# Side-chain swaps in a minibinder against NsrR

The target is the HTH-type transcriptional repressor NsrR from Dietzia timorensis.

Target sequence: MFNRRSGSVSFEIVQLTTTSLLALRALVLLARFRRSGQRATAASLAVELGTSSSQVAKVLSTFVDEGLIDAHRGRGGGLEISEAGLSTTADTVMTLAEGERPHEGQTGNPDALMIGRLPEALEAARKAYLDALSGYTLADLAATPPGDLGLRGVPTIGSQLR

Starting binder sequence: SPPVTHRDIRDFFDDLYDENGDDDILAELIIAAARYGLENGADPDEVLSFTDTMVALFGDDLDDDDLDEIDEEVEEALAAAAAR

All structures and binding outcomes here are computed predictions, and none comes from an assay.

## Mutant 1: F58→L

Binder F58, in helix 3, rests against target S54 and A57. In predicted binding, leucine makes the binder inferior to the starting design, which remains the incumbent. The mutant cannot be placed reliably on the target. Leucine is also hydrophobic, so the loss suggests that the size or flat shape of the ring matters.

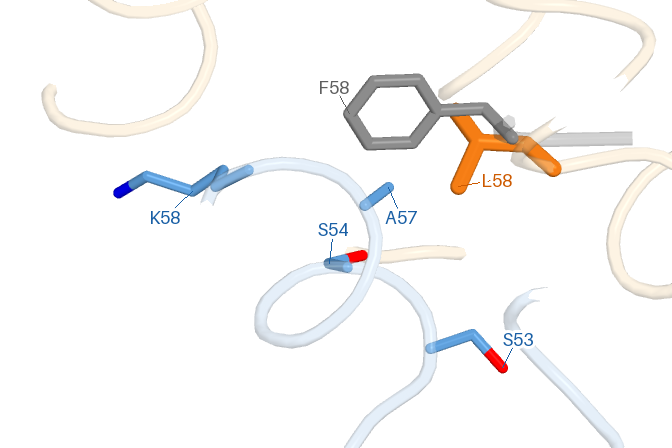
F58→L beside target S53, S54, A57 and K58, with the old side chain gray, the new one orange and the target's residues blue. Dashes in these pictures mark polar contacts in a single prediction; the text goes by what most predictions agree on, which may be fewer bonds.

## Mutant 2: H6→K + F58→P + D61→L

Binder H6 hydrogen-bonds to target D65, F58 lies against target S54 and A57, and D61 grazes target S53 and S54. Together, these swaps greatly worsen modelled binding, and the incumbent stays. No dependable complex emerges. Proline removes the ring and may distort helix 3, but its effect cannot be separated from those of the other swaps.

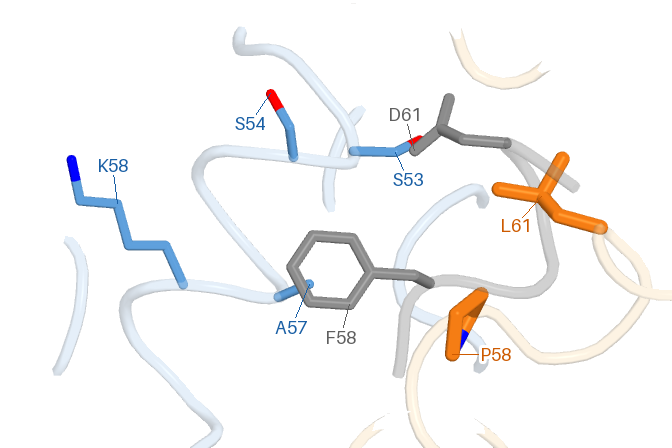
F58→P + D61→L near target S53, S54, A57 and K58.

## Mutant 3: D71→A

Binder D71, in helix 4, forms a salt bridge with target R73. Alanine is predicted to render the binder less sticky toward the target, so aspartate stays. The mutant's placement is uncertain. A methyl group cannot pair with arginine, and binder D52, which also pairs with R73 in the incumbent, is apparently not enough alone.

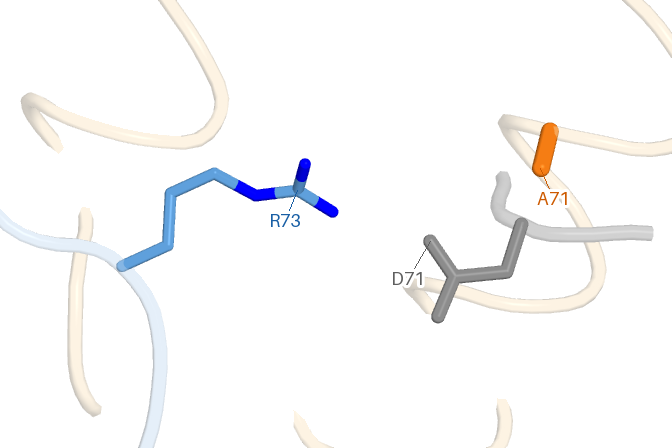
D71→A beside target R73.

## Mutant 4: R7→A

Binder R7, in helix 1, makes a salt bridge with target E66. Trimming it to alanine weakens computed binding, and the swap is dropped. The model settles on no clear binding position. Since alanine suits helices well, the lost charge and reach are a likelier cause than damage to the fold.

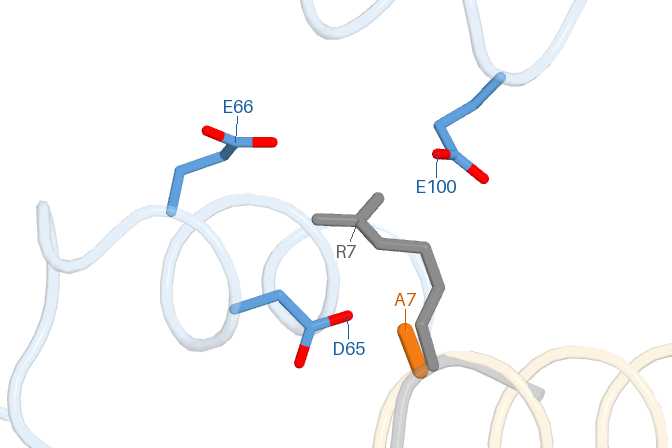
R7→A laid onto the earlier design's pose, with target D65, E66 and E100.

## Mutant 5: A56→S

Binder A56, in helix 3, nestles against target A71, H72 and R73, where a strand runs into a loop. Serine appears to impair binding in the prediction, and the incumbent stands. The new contacts cannot be read with confidence. The added hydroxyl may give up water without finding a hydrogen-bond partner, which would make this a site for nonpolar side chains.

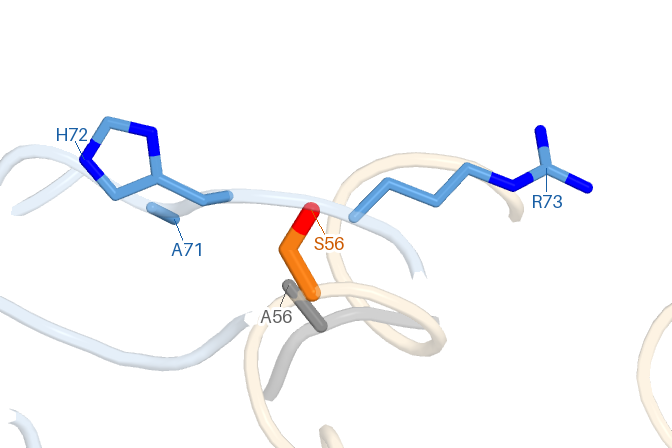
A56→S beside target A71, H72 and R73.

## Mutant 6: R7→N + D18→S + F58→Q

Binder R7 and D18 form salt bridges with target E66 and K58 respectively, while F58 covers target S54 and A57. For these swaps, the model expects binding to fall sharply, and none is kept. It finds no convincing arrangement of the two chains. Removing two charges and a ring probably takes away several supports at once, though the share of each is unknown.

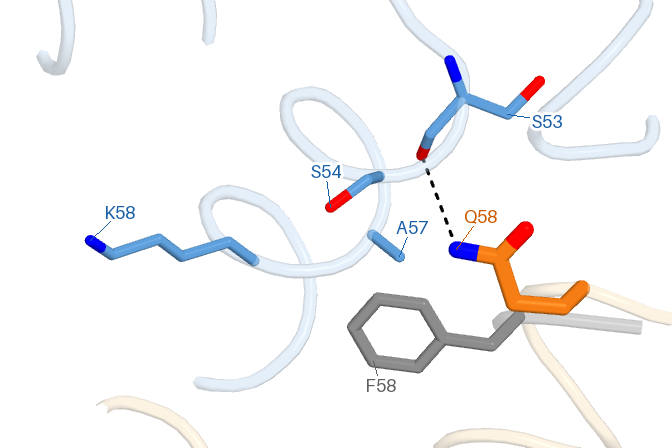
F58→Q near target S53, S54, A57 and K58.

## Mutant 7: D11→L

Binder D11, in helix 1, has no lasting contact with the target. In terms of predicted binding, leucine makes the binder superior to the incumbent, and this mutant takes its place. L11 only brushes target E100, so new packing explains little. The gain may come from removing a negative charge near that glutamate, or from leucine's greater preference for helices.

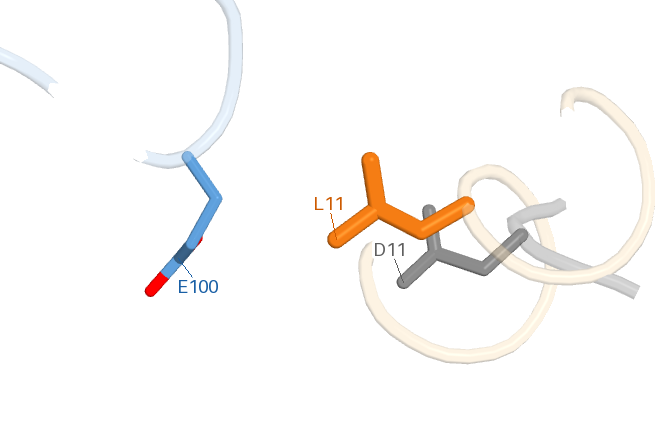
D11→L beside target E100.

## Mutant 8: D23→G

Binder D23 lies in a loop and hydrogen-bonds to target S54. Consider glycine here, which worsens modelled binding relative to the L11 incumbent and is set aside. G23 keeps no consistent hold on the target. The missing hydrogen bond is a likely cost, and a more flexible loop may add to it.

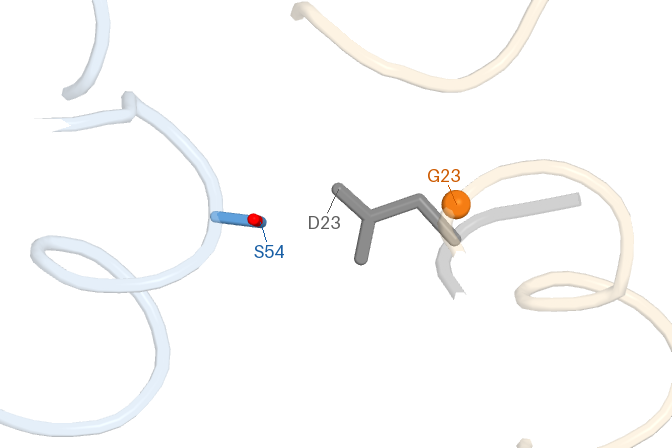
D23→G beside target S54.

## Mutant 9: D14→S

In the incumbent, binder D14 in helix 1 leans on target K58. Serine renders the binder less sticky in the prediction, so D14 stays. S14 hardly reaches K58. Binder F58 also loses its contact with that lysine, and binder D60 loses its hydrogen bond to the backbone of target A43. An acidic side chain here may help seat the binder, with effects that extend to helix 3.

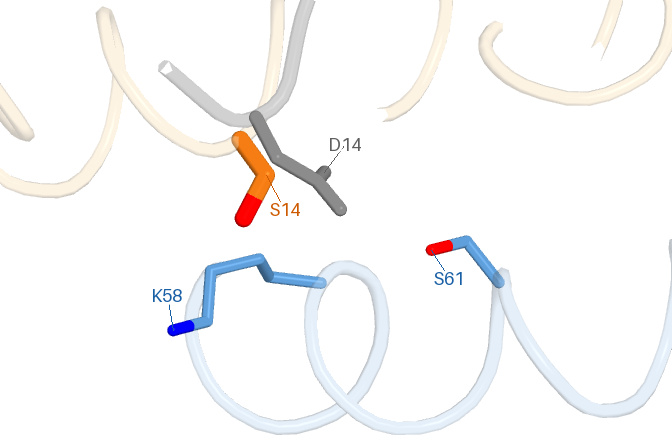
D14→S near target K58 and S61.

## Mutant 10: F58→M

Binder F58 now touches target S54, A57 and K58. Methionine greatly weakens predicted binding, and the incumbent is retained. No well-defined complex results. Like leucine, methionine is hydrophobic but has no ring, which strengthens the inference that this stretch of target helix prefers a broad, rigid aromatic face.

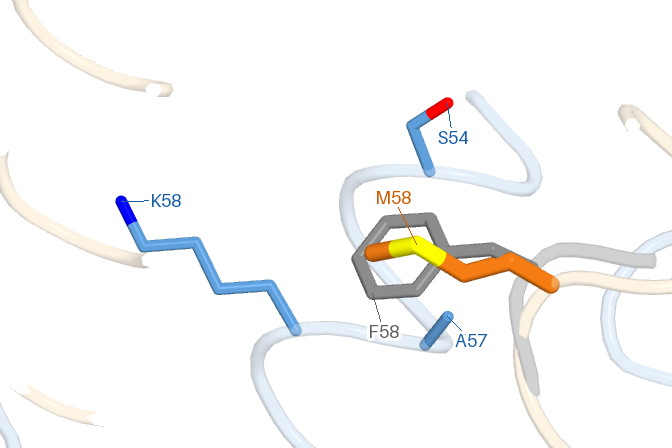
F58→M beside target S54, A57 and K58.

## Mutant 11: A56→V

Binder A56 sets its methyl group against target A71, H72 and R73. Valine appears to improve computed binding, and V56 joins L11 in a new incumbent.

V56 keeps those partners and also reaches target G78 and L79. Elsewhere, binder R10 gains a hydrogen bond to target S61, binder D14 and F58 stop resting on target K58, and binder D61 loses a hydrogen bond to target S53. Valine probably fills spare room against the target's strands well enough to outweigh the losses. The contrast with serine suggests that added bulk here should be nonpolar.

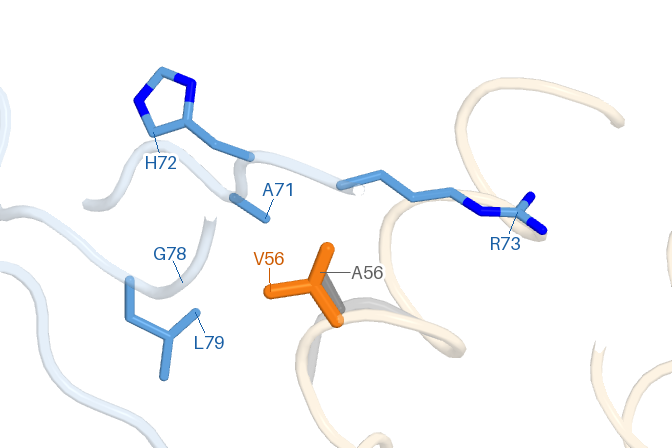
A56→V among target A71, H72, R73, G78 and L79.

## Mutant 12: H6→Y + V56→N + L57→W

Binder H6 hydrogen-bonds to target D65, V56 sits against the strands around target A71 and L79, and L57 contacts target A57, S61, V64 and L79. For this combination, the model expects binding to fall steeply, and the incumbent stays. The bound arrangement is unresolved. Asparagine may be too polar and tryptophan too large, but neither is tested apart from the other or from the tyrosine.

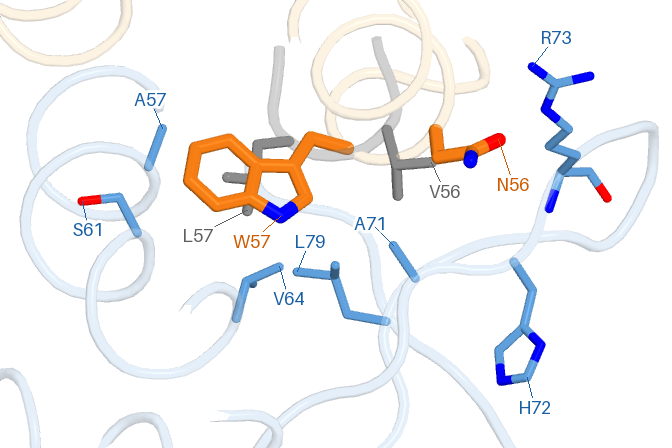
V56→N + L57→W with target A57, S61, V64, A71, H72, R73 and L79.

## Mutant 13: R10→Y

Binder R10, in helix 1, lies along target S61 and D65, hydrogen-bonds to the serine and forms salt bridges with target D65 and E100. In predicted binding, tyrosine makes the binder far inferior to the incumbent, and arginine is kept.

Y10 retains only the packing against S61. Binder Y17 loses its hydrogen bond to target S54, binder L57 parts from target V64, and binder D60 trades its hydrogen bond to the target A43 backbone for one to target T41. A neutral ring cannot satisfy the acidic patch, and losing that anchor seems to shift the wider interface.

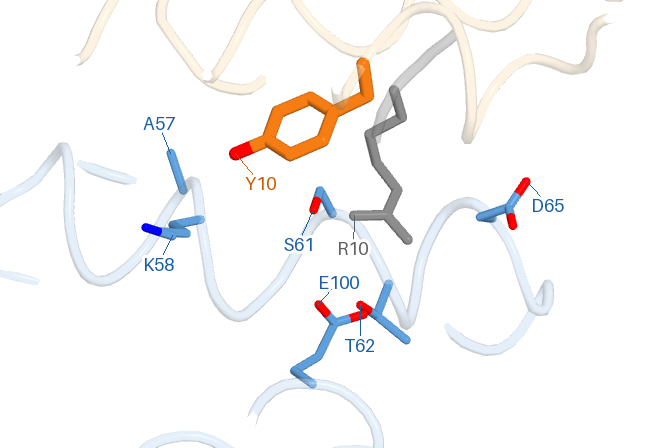
R10→Y with target A57, K58, S61, T62, D65 and E100.

## Mutant 14: L57→Q

Binder L57, in helix 3, fits among target A57, S61, V64 and L79. Glutamine here greatly worsens modelled binding and is not carried forward. The mutant has no trustworthy position on the target. The two side chains are similar in size, so the likely problem is a polar amide in a mostly hydrophobic site.

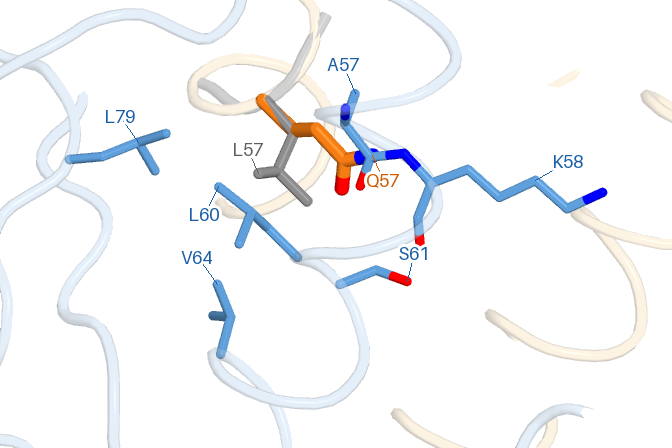
L57→Q laid onto the earlier design's pose, with target A57, K58, L60, S61, V64 and L79.

## Mutant 15: F58→Y

In the incumbent, binder F58 rests on target S54 and A57. Tyrosine is predicted to render the binder stickier, and the new incumbent carries L11, V56 and Y58.

Y58 touches the same residues, while binder Y17 loses its hydrogen bond to target S54. Keeping the ring fits the aromatic preference suggested by leucine and methionine, but the contacts do not explain why adding a hydroxyl helps.

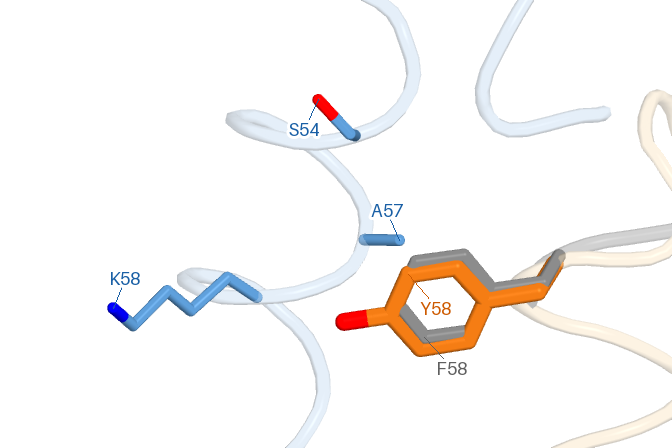
F58→Y beside target S54, A57 and K58.

## Mutant 16: Y17→F + D23→E + D61→F

Binder Y17 lies against target S54, D23 now has no stable target partner, and D61 just skims target S53. This set of swaps strengthens predicted binding, and all three pass into the incumbent.

F17 keeps the contact with S54, E23 hydrogen-bonds to that serine, and F61 covers both S53 and S54. The longer glutamate may restore the loop's reach, the new ring may add packing, and Y17's hydroxyl had already lost its target partner. No single swap can be given the credit.

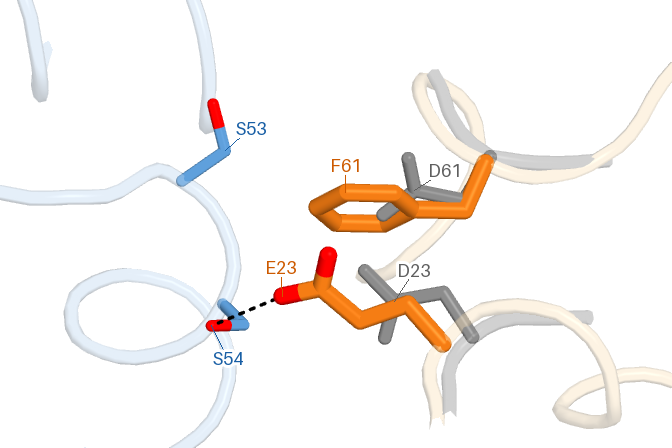
D23→E + D61→F beside target S53 and S54.

## Mutant 17: H6→K

Binder H6, in helix 1, hydrogen-bonds to target D65. Lysine appears to have little or no effect on computed binding, so the incumbent keeps histidine. K6 lies against D65 and forms a salt bridge with it. One polar contact probably replaces another of similar worth, perhaps because a charged, flexible chain costs more to dehydrate and hold still.

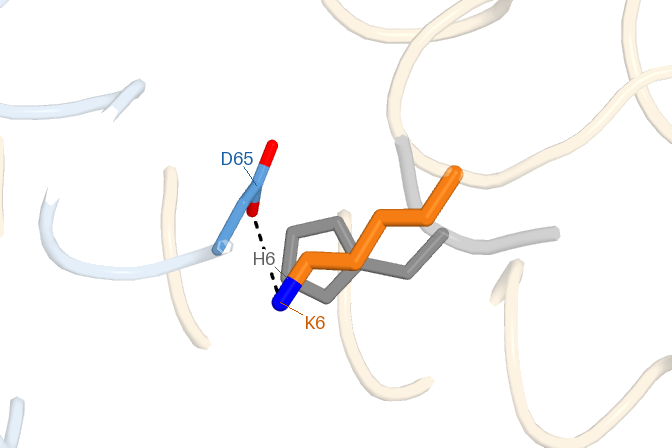
H6→K beside target D65.

## Mutant 18: H6→R + V55→N + F61→T

Binder H6 hydrogen-bonds to target D65, V55 presses on target R73, and F61 spans target S53 and S54. For these swaps, the model expects binding to fall a long way, and the incumbent stands.

R6 forms a salt bridge with D65 and hydrogen-bonds to the backbone of target V64 and D65. N55 still meets R73, but T61 scarcely reaches S54. Reduced nonpolar packing along helix 3 may outweigh the new polar contacts, although the three effects cannot be separated.

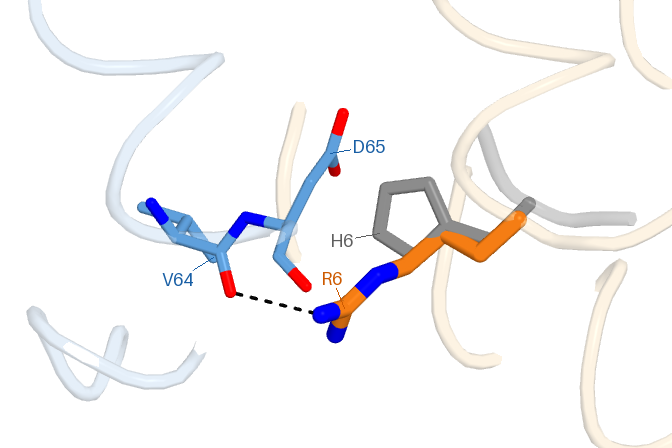
H6→R beside target V64 and D65.

## The resulting design

The best design overall is mutant 16, which carries D11→L + Y17→F + D23→E + A56→V + F58→Y + D61→F. It is predicted to bind far better than the starting design, and its interface is modelled with confidence.

Final binder sequence: SPPVTHRDIRLFFDDLFDENGDEDILAELIIAAARYGLENGADPDEVLSFTDTMVVLYGDFLDDDDLDEIDEEVEEALAAAAAR

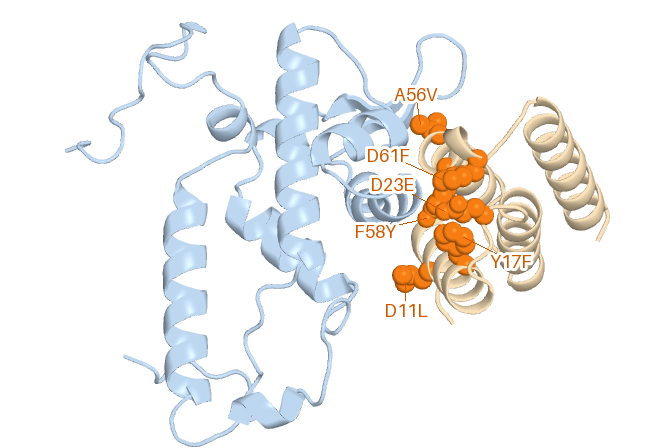
The whole final complex, with the target pale blue, the binder pale orange and the side chains that differ from the start as orange spheres.

## What NsrR wants from a binder

The predictions favor a hydrophobic center on binder helix 3. Position 56 suits a compact nonpolar side chain, with valine reaching target A71, H72, R73, G78 and L79. Position 57 suits leucine against target V64 and L79, and position 58 an aromatic ring over target S54 and A57, with tyrosine the best of those tried.

Around this center, they favor complementary charges. In the final model, binder R10 pairs with target D65 and E100, and binder R7 now also pairs with E100. Binder D14 and D18 meet target R101 and K58 respectively, and binder D52 and D71 meet target R73. Single swaps support keeping R7, R10, D14 and D71. Binder position 6 accepts histidine or lysine, and position 11 does better with leucine than aspartate. Near target S53 and S54, binder F17, E23 and F61 are favored as a group.

The predictions argue against polar side chains at binder positions 56 and 57, nonaromatic ones at 58, glycine at 23, and neutral replacements for the charged anchors, especially R10.